Engineer: What is the target, and where does the binder sit?

Analyst: It is a carrier domain-containing protein from Actinomycetes, possibly just one domain of it. A nanobody sits against a helical surface formed mainly by the two ends of this sequence.

Engineer: The target sequence is: MSENDRVLVDALTDLVRRTAYQICGEQPGVPQPEQLSDLDSFSVVQVLLELEKSTELMLLEELGSFRGSTFEELAENIVEIARDRNATPELAGRVRDLASSDQAPSA

The starting nanobody is: DVQLVESGGGVVQPGGSLRLSCVASGYTLRFAALGWYRQAPGKEREKVAHIRANGRTDYADSAKGRFTISRDESKNTVYLQMNSLRPEDTAAYYCRALGFSENSDYWGQGTLVTVSS

Analyst: Numbering runs sequentially along each chain, not by an antibody scheme. All structures and binding effects here are computed, not measured. Each mutant is built from the current lead and compared with it.

Engineer: How do Ser101Asp and Glu102Asp, in the binder's CDR3, affect the bound state?

Analyst: They are predicted to stabilise it, and this mutant becomes the current lead. Asp101 keeps serine's backbone hydrogen bond to target Asn4 and adds a salt bridge to target Arg96. Glu102 only grazed that asparagine; Asp102 pairs with target Arg83, though near the like-charged Asp5. Binder Ser104 also gains hydrogen bonds to target Asn4. Charge pairing plausibly helps, but neither edit can be credited separately.

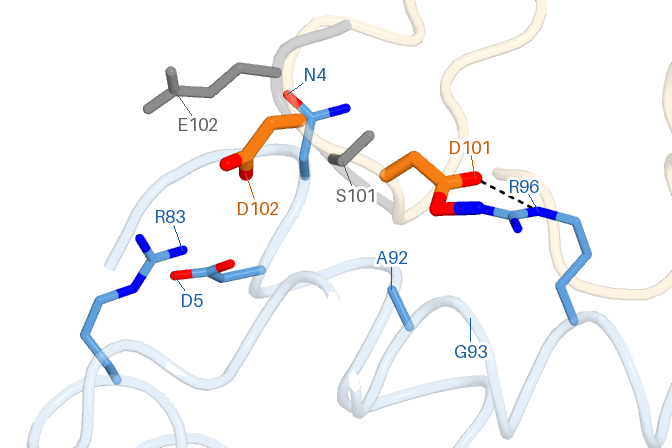
Ser101Asp and Glu102Asp near target Asn4, Asp5, Arg83 and Arg96, with old side chains gray, new ones orange and target residues blue. Only one of the repeated predictions is pictured each time, with dashes for its possible hydrogen bonds; only those that persist from model to model count as bonds in the text.

Engineer: Do Arg30Tyr and Gly99Leu make association less stable?

Analyst: Yes, far less in the prediction, with no reliable placement of the binder. In CDR1, Arg30 had a salt bridge to target Asp14 and touched target Ala99; in CDR3, Gly99's backbone bonded to target Asn4. Lost charge or added bulk could be responsible.

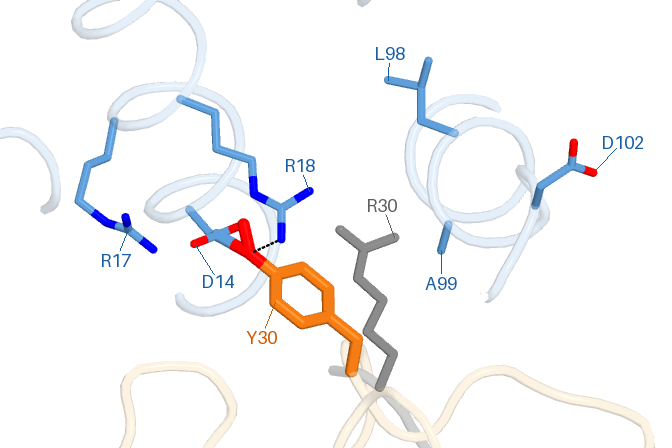
Arg30Tyr near target Asp14, Arg18 and Ala99.

Engineer: Does Phe100Leu help or hurt?

Analyst: Neither, as modelled. Leucine keeps this CDR3 position against target Val7, Leu8, Val95 and Arg96, while losing Ala11 and Ala92. The largely nonpolar patch apparently does not require an aromatic ring. The lead keeps phenylalanine.

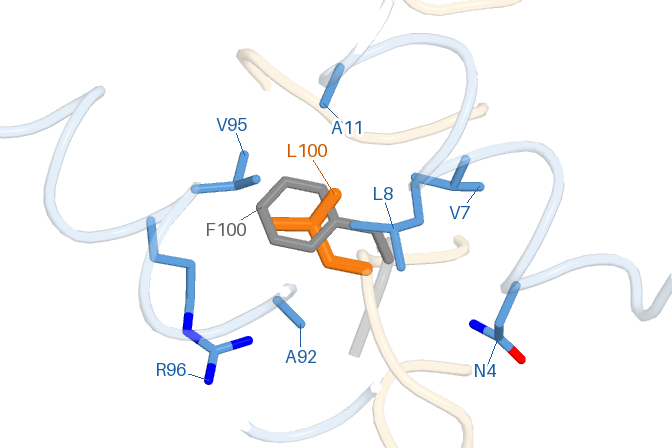
Phe100Leu near target Val7, Leu8, Val95 and Arg96.

Engineer: Is the Arg52Tyr mutant expected to bind less well than the current lead?

Analyst: Yes, it is predicted to bind much less well. In CDR2, Arg52 formed salt bridges with target Asp10 and Glu72, and the tyrosine mutant finds no convincing pose. A bulky ring may fit poorly there; this does not establish that the charge is essential.

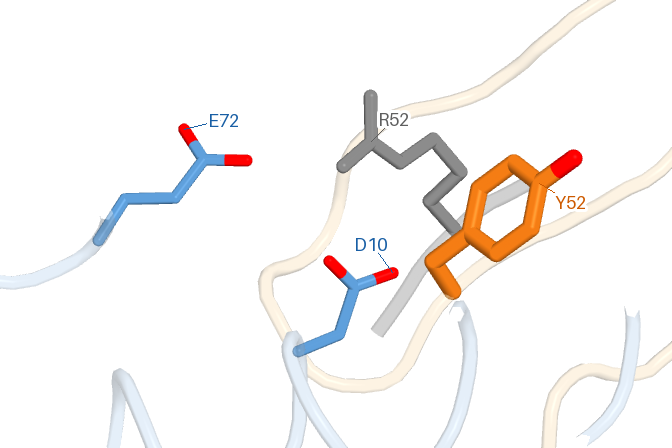
Arg52Tyr near target Asp10 and Glu72.

Engineer: How would you classify binding with Ala53Val and Phe100Leu together?

Analyst: Predicted binding is increased, and both edits enter the lead. In CDR2, Ala53 only brushed target Asp10, whereas valine rests on target Ala11. Leu100 contacts target Val7, Leu8 and Arg96, and binder Phe31 shifts from target Ala11 and Asp14 to Arg96. Since Phe100Leu alone is neutral, valine's added nonpolar contact probably supplies the gain.

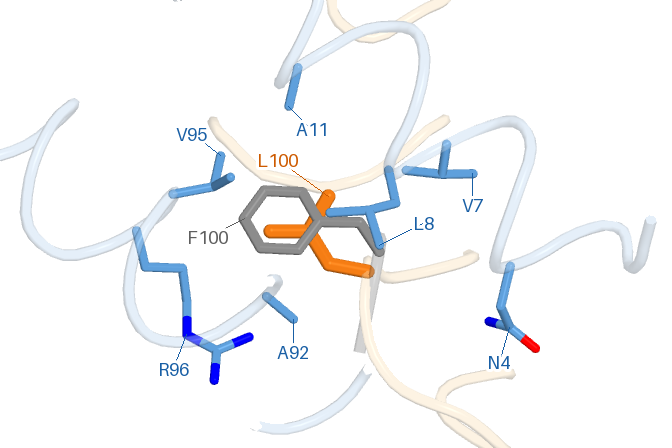
Phe100Leu near target Val7, Leu8, Ala11 and Arg96.

Engineer: What does Asn103Pro do to the bound state?

Analyst: It is predicted to destabilise it greatly. This CDR3 asparagine scarcely met target Asn4, and proline makes no lasting contact. That small change does not explain the result; proline may distort the loop's backbone.

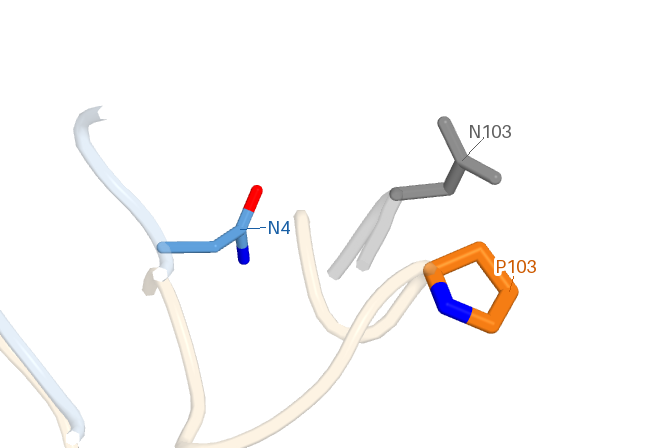
Asn103Pro near target Asn4.

Engineer: Is association less stable with Phe31Ile and Ser104Asn?

Analyst: Yes, the computed association is far less stable, with no dependable pose. In CDR1, Phe31 lay against target Arg96 and Ala99; in CDR3, Ser104's backbone bonded to target Asn4. Either swap could disturb the fit.

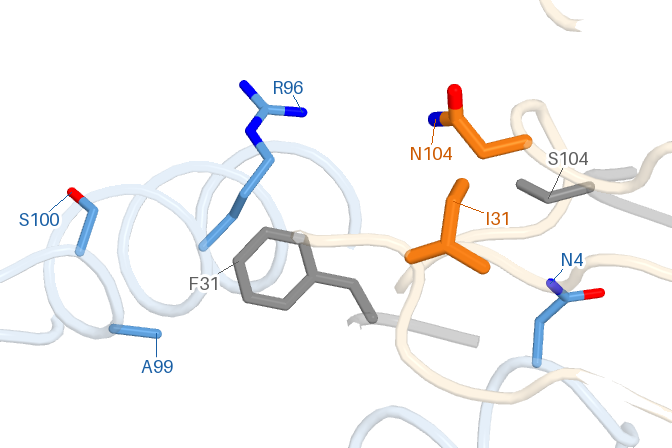
Phe31Ile and Ser104Asn near target Asn4, Arg96 and Ala99.

Engineer: Do Arg30Tyr and Gly99Ser help or hurt?

Analyst: They hurt predicted binding badly, leaving the binder's position uncertain. Arg30 had bonded to the backbone of target Ala99, and Gly99 to target Asn4. Serine is smaller than the earlier leucine, but with tyrosine present again, the cause remains unresolved.

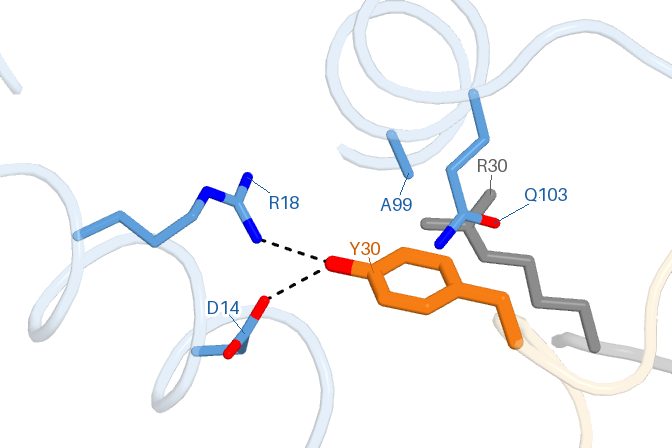
Arg30Tyr near target Asp14, Arg18 and Ala99.

Engineer: Is Arg56Lys predicted to bind less well?

Analyst: No, comparable binding is expected. Neither side chain at this CDR2 position consistently reaches the target, and the charge is conserved. The lead keeps arginine.

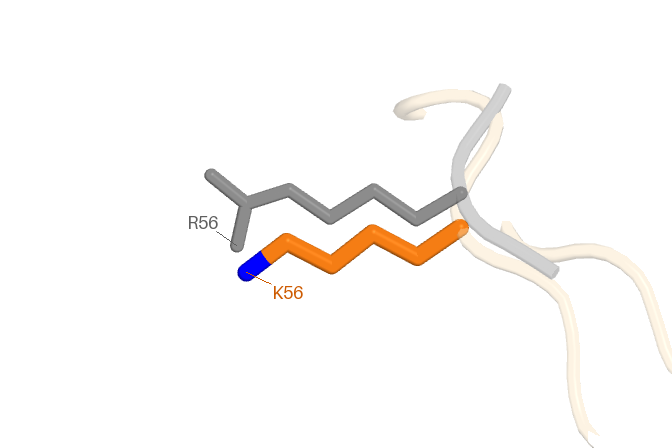
Arg56Lys, with no target residue close enough to draw.

Engineer: Is binding increased, decreased or unchanged by Arg30Phe and Asp101Ser?

Analyst: Sharply decreased in the prediction, and no credible pose emerges. The edits remove the arginine touching target Ala99 and the aspartate paired with target Arg96. Serine at 101 allowed a pose in the starting design, so suspicion leans towards position 30, without proof.

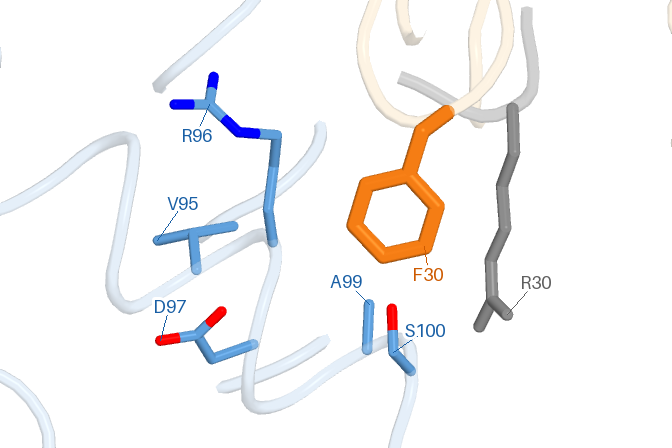
Arg30Phe, laid onto the earlier design's pose, near target Arg96 and Ala99.

Engineer: How would you characterise the impact of Ala33Leu and Gly99Leu?

Analyst: The modelled bound state is destabilised. In CDR1, position 33 trades a glancing contact with target Val7 for packing against Glu3. Leu99 only skims target Val7, and the backbone bonds from binder positions 99 and 101 to target Asn4 both disappear. The added bulk may displace CDR3.

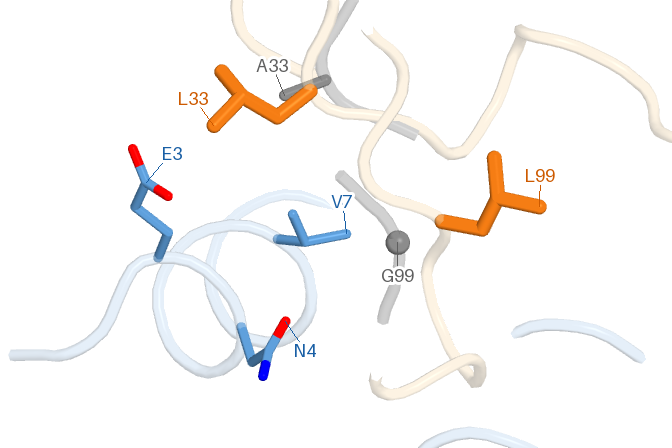
Ala33Leu and Gly99Leu near target Glu3, Asn4 and Val7.

Engineer: Do Leu100Glu and Asp101Glu make the complex less stable?

Analyst: Yes, it is predicted to be much less stable, without a trustworthy pose. Leu100 covered target Val7 and Leu8, where burying a charge would probably be costly. Lengthening the acid that paired with target Arg96 might also contribute.

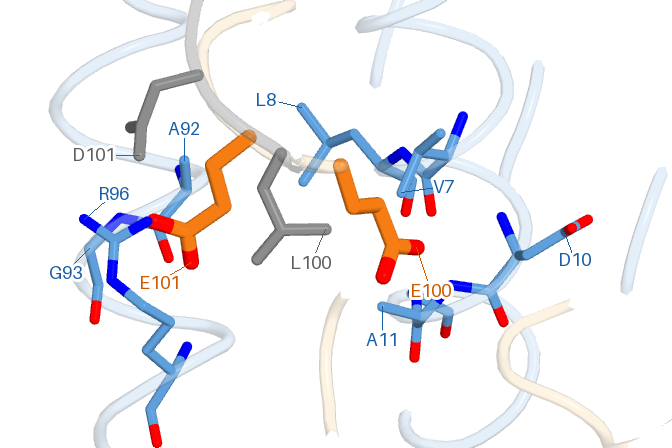
Leu100Glu and Asp101Glu, laid onto the earlier design's pose, near target Val7, Leu8 and Arg96.

Engineer: Are Gly99Ser and Leu100Val a help or a hindrance?

Analyst: A severe hindrance, by prediction; the binder cannot be placed with confidence. Serine may disrupt the backbone shape that let glycine bond to target Asn4, or the shorter valine may fall short of target Val7 and Leu8.

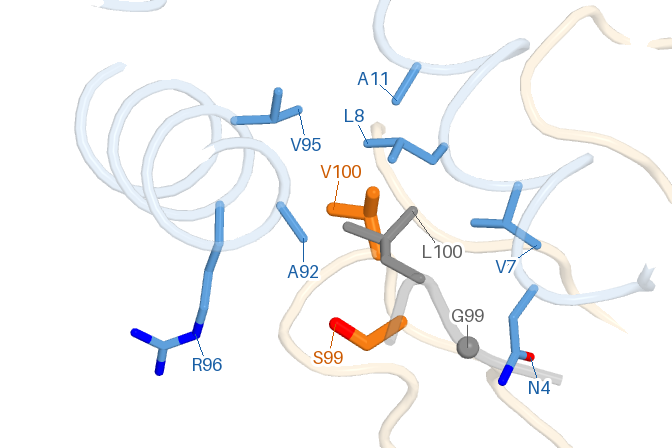
Gly99Ser and Leu100Val near target Asn4, Val7 and Leu8.

Engineer: Would you expect Leu100Met to bind less well?

Analyst: No, better binding is expected, and it becomes the current lead. Methionine retains target Val7, Leu8 and Arg96 and also reaches Ala92, while binder Tyr27 gains a hydrogen bond to target Arg96. A flexible, unbranched nonpolar chain seems to follow this surface better.

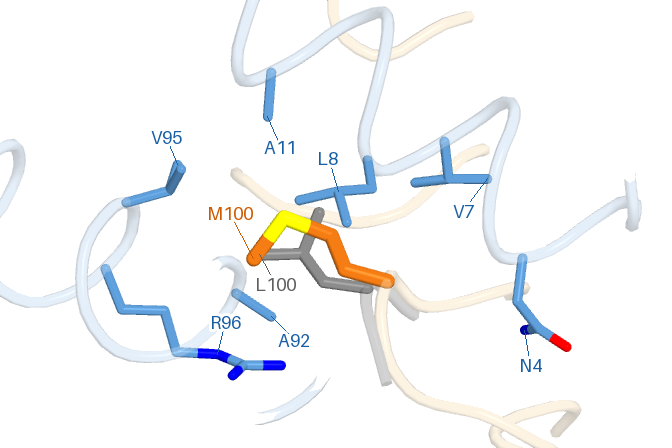
Leu100Met near target Val7, Leu8, Ala92 and Arg96.

Engineer: How would you classify binding with Arg30Ala and Met100Tyr?

Analyst: Predicted binding is greatly decreased. Ala30 loses target Ala99 and merely brushes target Gln103. Tyr100 adds target Ala11 and Val95, yet elsewhere binder Tyr27, Phe31 and Arg52 lose their contacts with target Arg96, Ala99 and Glu72, respectively. Broader contact at one position need not improve the whole, though neither edit is isolated.

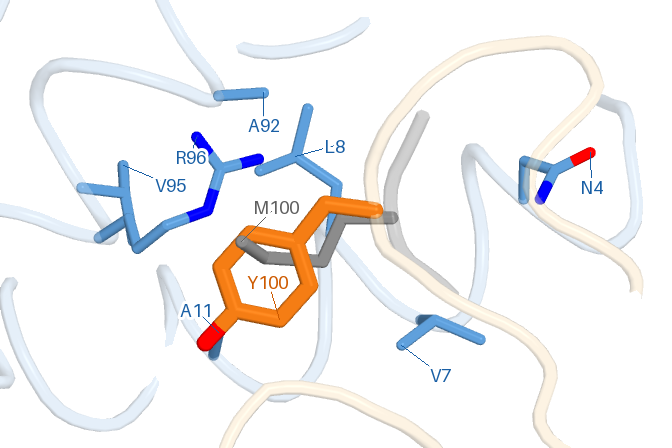
Met100Tyr near target Val7, Leu8, Ala11, Ala92 and Val95.

Engineer: How do Arg52Asp and Leu98Val affect the bound state?

Analyst: It is essentially unaltered in the prediction, so the lead stays. Asp52 forfeits the salt bridges and sits near the like-charged target Asp10. In CDR3, Val98 keeps target Glu3 and Val7 and adds Asn4, while binder Asn54 gains a bond to target Asp10's backbone. These gains may compensate; the salt bridges appear dispensable here.

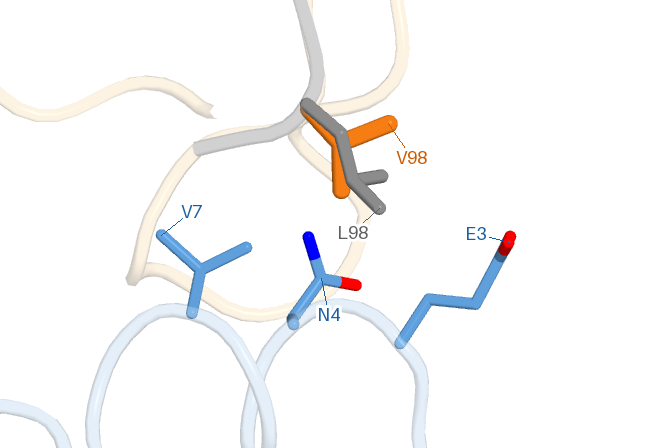
Leu98Val near target Glu3, Asn4 and Val7.

Engineer: Does Asp101Thr make association less stable?

Analyst: No, computed stability is about the same, and aspartate stays. Threonine loses the salt bridge to target Arg96 but keeps the backbone bond to target Asn4. Binder Tyr27 and Asn103 also lose hydrogen bonds. The acid therefore seems optional in this lead.

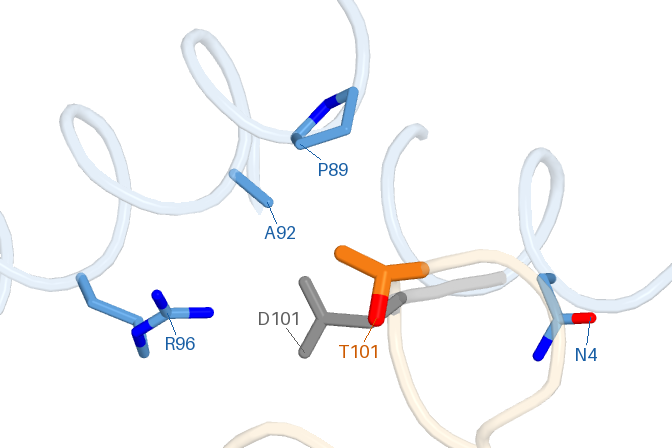
Asp101Thr near target Asn4 and Arg96.

Engineer: Which design comes out best overall?

Analyst: The one carrying Ala53Val, Phe100Met, Ser101Asp and Glu102Asp. It is predicted to bind far better than the start, with moderate confidence in its interface. Its sequence is: DVQLVESGGGVVQPGGSLRLSCVASGYTLRFAALGWYRQAPGKEREKVAHIRVNGRTDYADSAKGRFTISRDESKNTVYLQMNSLRPEDTAAYYCRALGMDDNSDYWGQGTLVTVSS

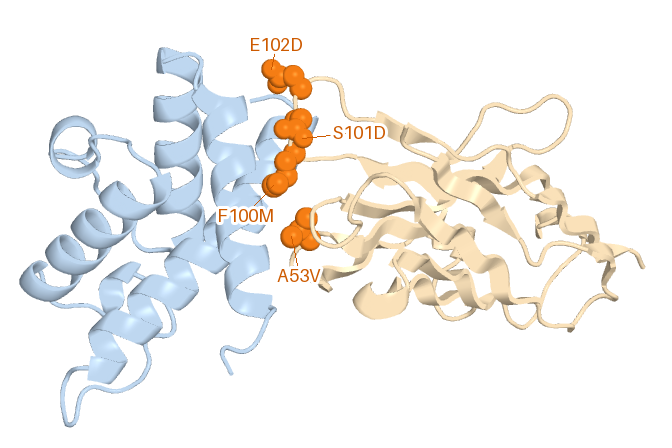
The whole final complex, target pale blue and binder pale orange, with side chains that differ from the start as orange spheres.

Engineer: So what does this target want from a binder?

Analyst: The predictions favor a CDR3 whose backbone hydrogen-bonds to target Asn4, with glycine kept at binder position 99. They favor a nonpolar side chain at 100, best of all methionine, over target Val7, Leu8 and Ala92, and valine at 53 against target Ala11. Aspartates at 101 and 102 complement target Arg96 and Arg83, although threonine serves at 101.

They also favor keeping binder Arg30 and Phe31 beside target Ala99. Every mutant replacing either of those or Gly99 is predicted to fare worse, though always alongside another edit. Binder Arg52 suits target Asp10 and Glu72 without being indispensable. The clearest things to avoid are tyrosine at 52 and proline at 103, and probably a charge at 100.